Client: What surface does this nanobody cover on its target, a bacterial DUF2442 domain-containing protein?

Target: MNPRVKTVVAKDDHTLELQFESGEVGIYDFNPHLEFGIFQELKDLDYFRQARVENGTVAWPNEQDVCPDTLYEGSLKLANRDQS

Starting nanobody: QVQLVESGGGLVQPGGRLRLSCAASGFSLPPHFMQWYRQSPGTERELVAAIEIAGGMTDYGDSVKGRFTISRDNAKTTVYLEMNSLKPEDTATYYCSAYAGLSQYWGRGTQVTVSS

Computed backbone of the complex, before any changes:
């Protein structure tokens, strides 16, 4: 079972900075979603910044939400980028 | 090496059917979003269909709704475009695109020609 989202910060480039329940931190590129019907409203950065965590995922006030597995599986994980 | 390889294009009669495939390989972070675009000479590239890989949500361009279906295999490494009720206007080079991490990737395209 993928970890669920614990915190979210919406960024000005339409990415989401996510902390998961696992402690992992990831960056998710939301740009491809912006052409979907209900997500087109998120092109407005002031509205995009209203992202919040609901039920272990990210949601916006007008009932936009994202599959939590999408957020975890699609996030670039920052803590695991070091090579030894 | 990251690759997106399209296949399944060809020549077909109006009203016919084709199935396009796009195989993704070499990605260190699997794509989270994949799309089909098309382009005819002298026109702008047009979004045809899109799929969110993990959740399975899909969307379509207005000109193909009801006729085309995007889907993915169980391994989530290949996406398909089922094209039904094909029209001469569907003639184009069809391109696969994928978002992975913070980057967008493109395939080389496959030609679809619908001719009476």

Consultant: It covers a patch running from the target's Y28 and D29 on a strand, through helical P32 and H33, to F36 in a loop. Alongside lie helical D69, T70 and G74, and L76 in another loop. All structures and outcomes here are computed predictions, with nothing measured. Numbering is sequential along each chain, with no antibody scheme. Each step mutates the incumbent, the best binder so far.

Client: How does F33R/G101S, in CDR1 and CDR3, fare?

Consultant: It ranks far lower than the start. Binder F33 lies against target P32, H33 and F36, while binder G101 grazes target D29. The mutant sits differently, with R33 against target C67 and D69, and the S101 backbone hydrogen-bonded to target D65. Losing the aromatic contact may matter, but the mutations aren't separated.

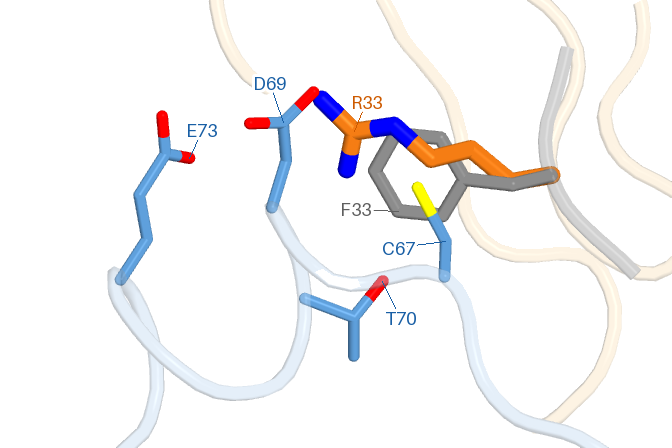
F33R near target C67, D69 and T70, with the old binder laid onto the new pose, the old side chain gray, the new orange and target residues blue. The close-ups each come from a single predicted structure, whose polar contacts are dashed; the text follows the consensus of the predictions, so the two can differ.

Client: And L29Y/F33N, both in CDR1?

Consultant: The pair is predicted to bind much worse. It replaces the leucine touching target L76 and the phenylalanine over target P32, H33 and F36. No reliable pose emerges, so the new contacts are unknown.

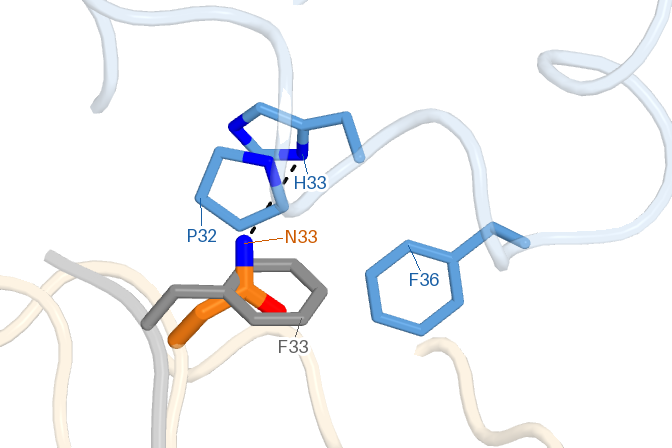
F33N with target P32, H33 and F36.

Client: What about F33A alone?

Consultant: It underperforms in silico. Alanine still touches target P32 but no longer reaches H33 or F36, which suggests that the broad phenyl ring helps by spanning these cyclic side chains.

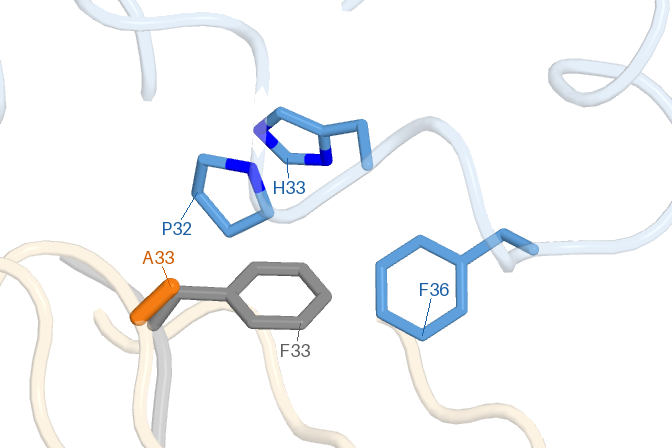
F33A beside target P32, H33 and F36.

Client: What does D59R do in CDR2?

Consultant: It is predicted to destabilize the complex. Arginine keeps the aspartate's contact with target F36 and adds F39. Elsewhere, the binder gains contacts with target E35 and E73, but its H32 loses a hydrogen bond to the target's D29 backbone, its A54 leaves target T70, and its M57 leaves target F39. Those losses may outweigh the gains.

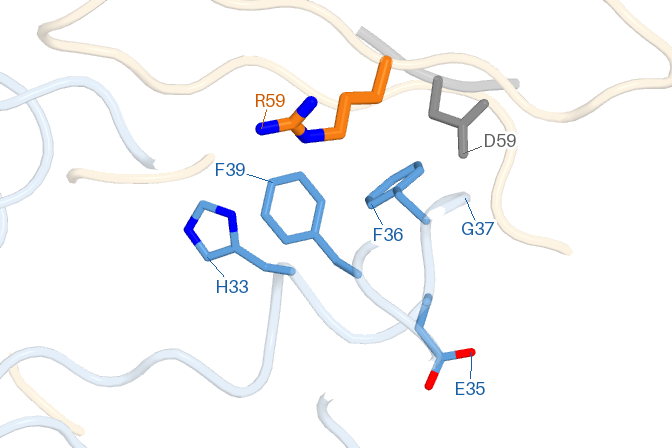
D59R with target E35, F36 and F39.

Client: Back in CDR1, how about L29S?

Consultant: That ranks lower. Leucine rests against target L76, whereas the small, polar serine hardly reaches it. A lost hydrophobic contact is the likely cost.

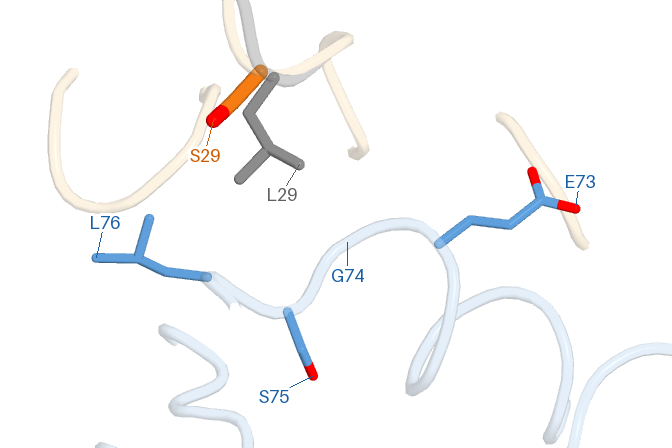
L29S near target S75 and L76.

Client: What happens with E52D/Y99F, in CDR2 and CDR3?

Consultant: It is far less likely to bind, by the model, and its placement is uncertain. In the incumbent, E52 touches target H33 and hydrogen-bonds to target T70, while Y99 meets target P32. Aspartate keeps the charge with less reach, and phenylalanine drops a hydroxyl; either could contribute.

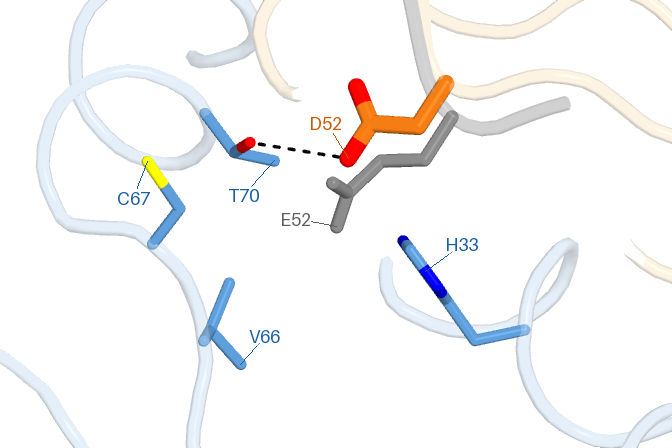
E52D with target H33, C67 and T70.

Client: And A50Y/A54T, within CDR2?

Consultant: It underperforms by a wide margin in silico. Binder position 50 still touches target F36, and T54 keeps the alanine's contacts with target D69 and T70 while adding a hydrogen bond to E73. Yet the binder's H32 loses its hydrogen bond, its F33 leaves target F36, and its E52 leaves target H33. Perhaps the bulky tyrosine displaces its neighbours, though it isn't tested alone.

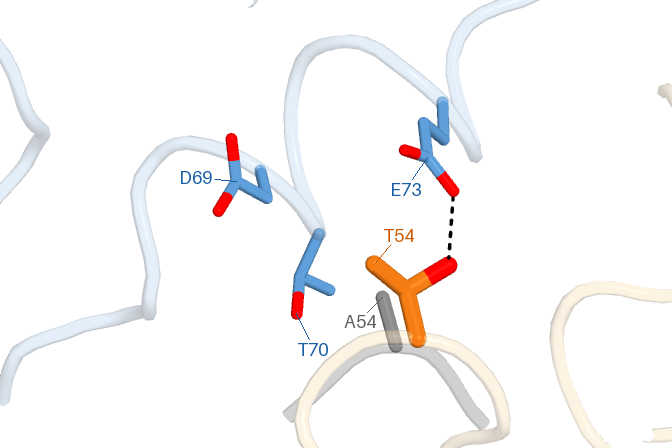
A54T beside target D69, T70 and E73.

Client: What of E52G by itself?

Consultant: Predicted binding is much worse, with no dependable pose. Glycine removes the side chain that meets target H33 and hydrogen-bonds to T70. That points to the glutamate as an anchor, although added loop flexibility could also hurt.

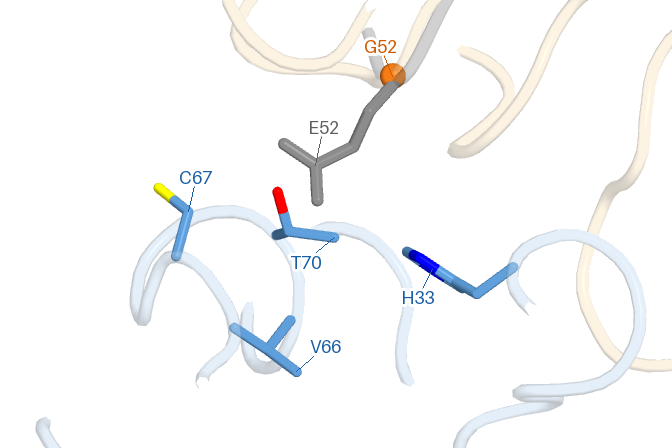
E52G laid onto the earlier design's pose, near target H33 and T70.

Client: How does A54G/L102I, in CDR2 and CDR3, compare?

Consultant: It ranks far lower. Glycine removes the methyl group facing target D69 and T70, and isoleucine moves the branch of the side chain touching target L76. The mutant can't be placed reliably, so contacts don't reveal which matters.

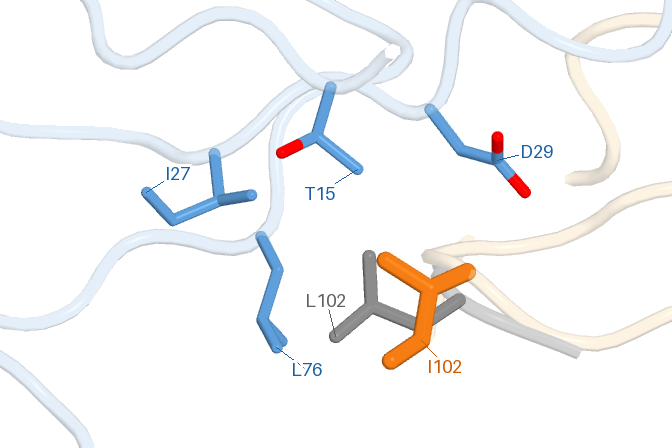
L102I laid onto the earlier design's pose, near target I27 and L76.

Client: And H32L/A54H, in CDR1 and CDR2?

Consultant: This is predicted to destabilize the complex greatly, and no clear arrangement emerges. Binder H32 normally touches target Y28 and G74 and hydrogen-bonds to the D29 backbone, a bond leucine's side chain cannot make. The new histidine at 54 might also crowd target D69 and T70.

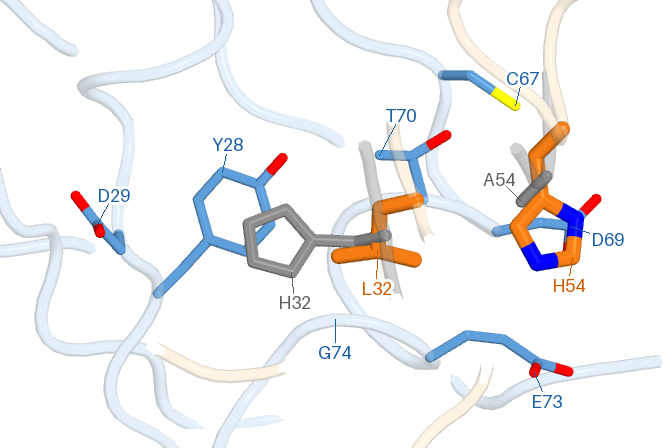
H32L/A54H with target Y28, D29, D69 and T70.

Client: What follows from F33D/Y99Q?

Consultant: The design is predicted to bind worse, in a different pose. Binder D33 retains target F36 but loses P32 and H33, and binder Q99 finds no lasting partner where tyrosine met target P32. These polar replacements probably suit the proline's nonpolar ring less well.

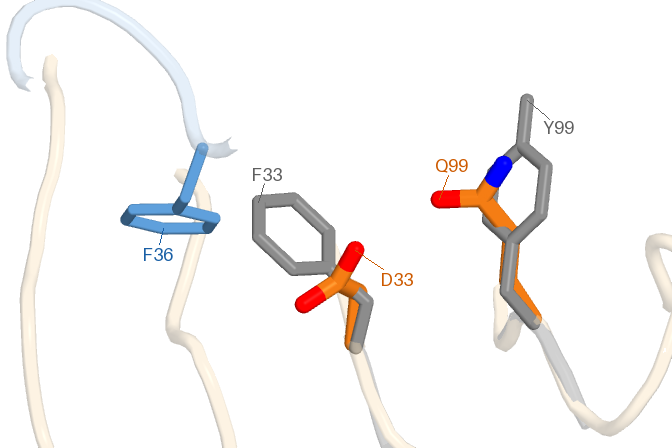
F33D/Y99Q near target F36, with the old binder laid onto the new pose.

Client: Suppose two leucines go in, E52L/Y99L?

Consultant: That falls far lower in the ranking, without a trustworthy pose. Leucine cannot reproduce the glutamate's hydrogen bond to target T70, and the aromatic ring against target P32 goes too. The result fits E52G, though both mutations may contribute.

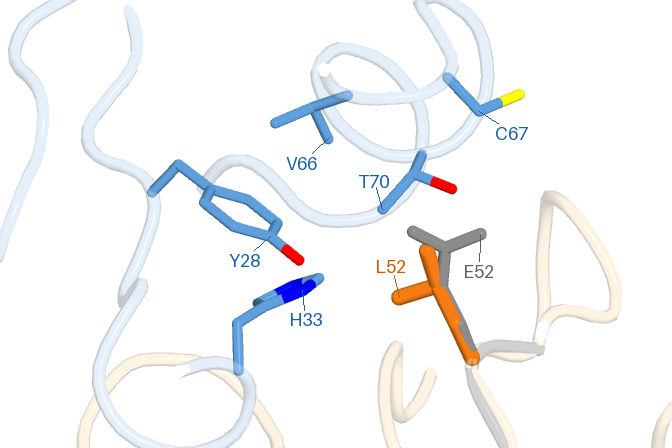
E52L laid onto the earlier design's pose, near target H33 and T70.

Client: And E52L/G55Y, both in CDR2?

Consultant: By the model, binding is much less likely, and the geometry is unresolved. The incumbent hydrogen-bonds to target T70 through both E52 and the G55 backbone. Removing the carboxylate and adding a large ring could disturb both bonds.

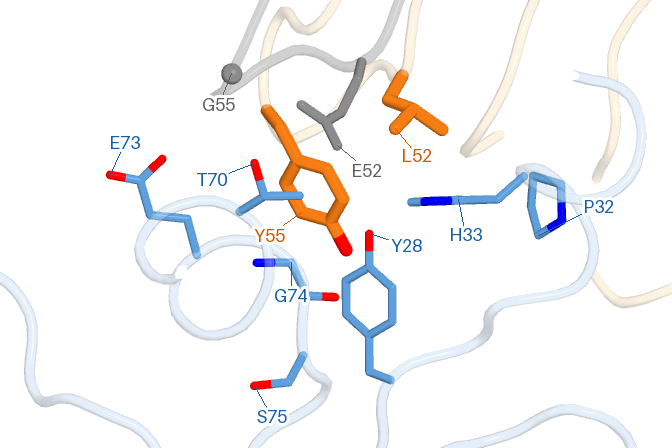
E52L/G55Y with target H33, T70 and E73.

Client: Further along CDR2, what about M57W?

Consultant: It underperforms the incumbent in silico. Tryptophan touches target F36 and F39, as methionine does. Binder E52 even gains a hydrogen bond to target H33, and binder A54 reaches target E73, so the contacts don't explain the decline.

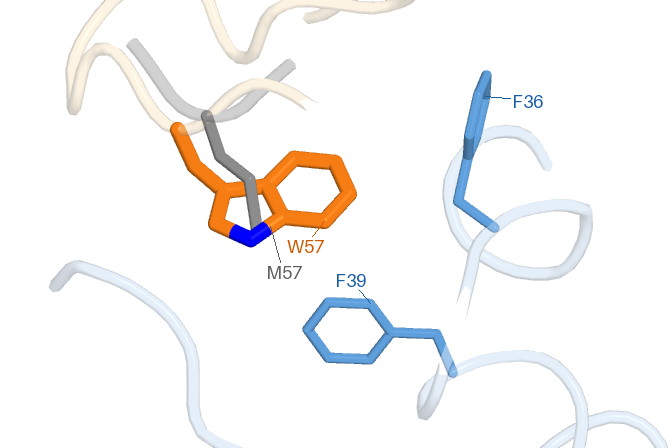
M57W beside target F36 and F39.

Client: How does L29V do?

Consultant: It ranks about the same, so the starting design remains the incumbent. Valine only brushes target S75 and L76, where leucine rests against L76. Since serine also loosens that contact and ranks lower, nonpolar character may matter more here than close packing.

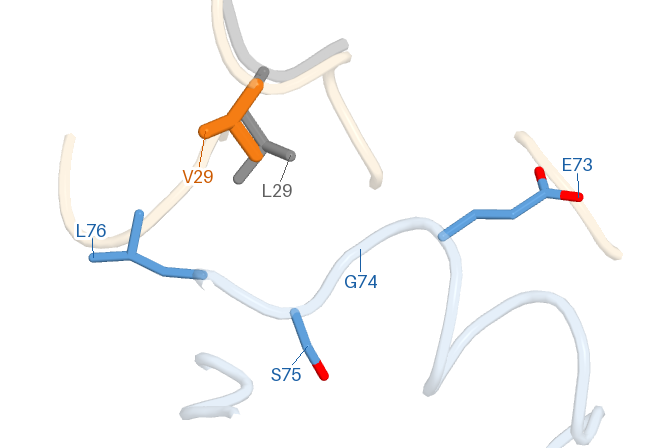
L29V near target S75 and L76.

Client: What about A54I?

Consultant: It is predicted to stabilize the complex and becomes the incumbent. Isoleucine keeps the alanine's contacts with target D69 and T70 and extends to E73, although binder E52 loses touch with target H33. The larger hydrocarbon plausibly covers more of this helix, including the nonpolar stem of E73. Reaching E73 is no guarantee, however, since several lower-ranked designs do so too.

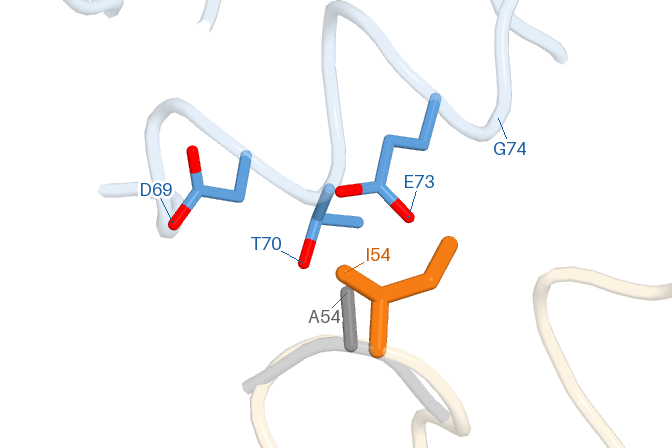
A54I with target D69, T70 and E73.

Client: On that background, what does Y99S/L102V do in CDR3?

Consultant: It is predicted to bind far worse, with no settled pose. The incumbent's Y99 covers target P32, and its L102 lies against target I27 and L76. Shrinking both probably strips away useful nonpolar contact.

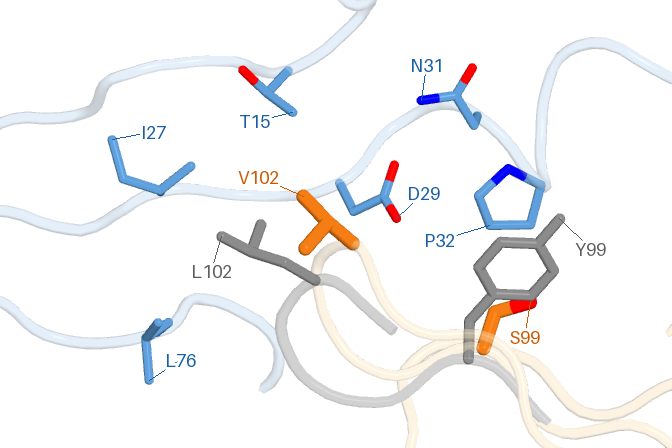
Y99S/L102V laid onto the earlier design's pose, near target I27, P32 and L76.

Client: And G55S/Y99W?

Consultant: The pair outperforms the incumbent in silico and is carried forward with A54I. Tryptophan spans target D29, N31 and P32, where tyrosine meets only P32. Serine trades the glycine's backbone hydrogen bond to target T70 for contact with C67. The broader ring is an appealing explanation, but neither mutation is tested alone.

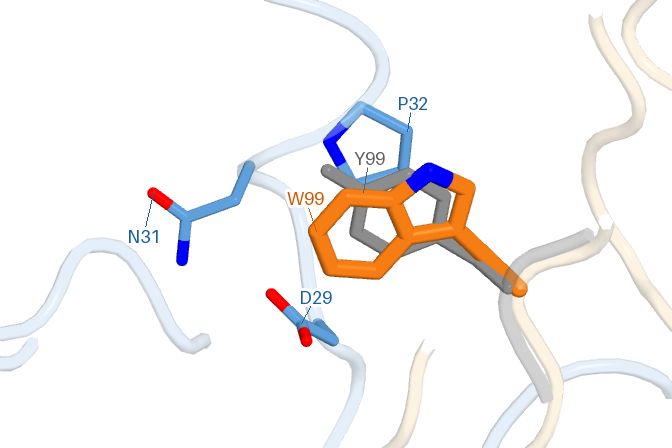
Y99W beside target D29, N31 and P32.

Client: What does H32Y/A50Q do?

Consultant: It ranks higher, and both mutations are kept. Tyrosine preserves the histidine's contacts with target Y28 and G74 and the hydrogen bond to the D29 backbone, and adds P32. Glutamine touches target F36, as alanine does. Meanwhile, binder F33 leaves target F36, binder M57 leaves target F39, and binder D59 loses a hydrogen bond to the target's G37 backbone. Fuller coverage of P32 may compensate, but the credit belongs to the pair.

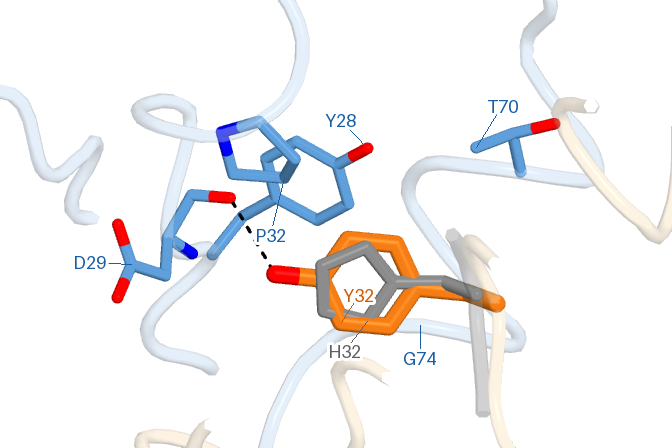
H32Y with target Y28, D29, P32 and G74.

Client: Which design is best overall?

Consultant: The one carrying H32Y/A50Q/A54I/G55S/Y99W. It ranks far higher than the start, and its interface is predicted with confidence.

Final nanobody: QVQLVESGGGLVQPGGRLRLSCAASGFSLPPYFMQWYRQSPGTERELVAQIEIISGMTDYGDSVKGRFTISRDNAKTTVYLEMNSLKPEDTATYYCSAWAGLSQYWGRGTQVTVSS

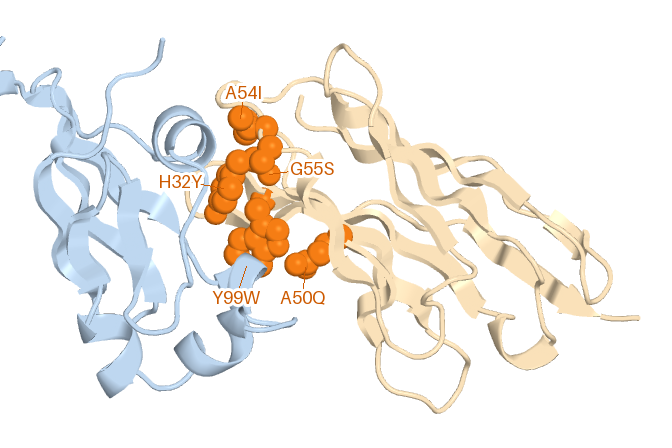
The whole final complex, with the target pale blue, the binder pale orange and side chains that differ from the start as orange spheres.

Client: So what does this target want from a binder?

Consultant: The predictions favor aromatic side chains at binder positions 32, 33 and 99, gathered around target P32, with position 32 also hydrogen-bonding to the target's D29 backbone. In CDR2, they favor glutamate at 52 to bond with target T70, and isoleucine at 54 across target D69, T70 and E73. A small serine at 55 fits beside target C67. Nonpolar residues at binder 29 and 102 suit target L76, while the binder's Q50, D59 and framework L47 surround target F36.

They disfavor replacing binder E52, shrinking F33, and placing serine at 29, tryptophan at 57 or arginine at 59. Non-aromatic residues at 99 also look unfavorable, though that evidence comes only from paired mutations. Added bulk appears most useful where it extends an existing contact while preserving the hydrogen bonds from binder positions 32 and 52.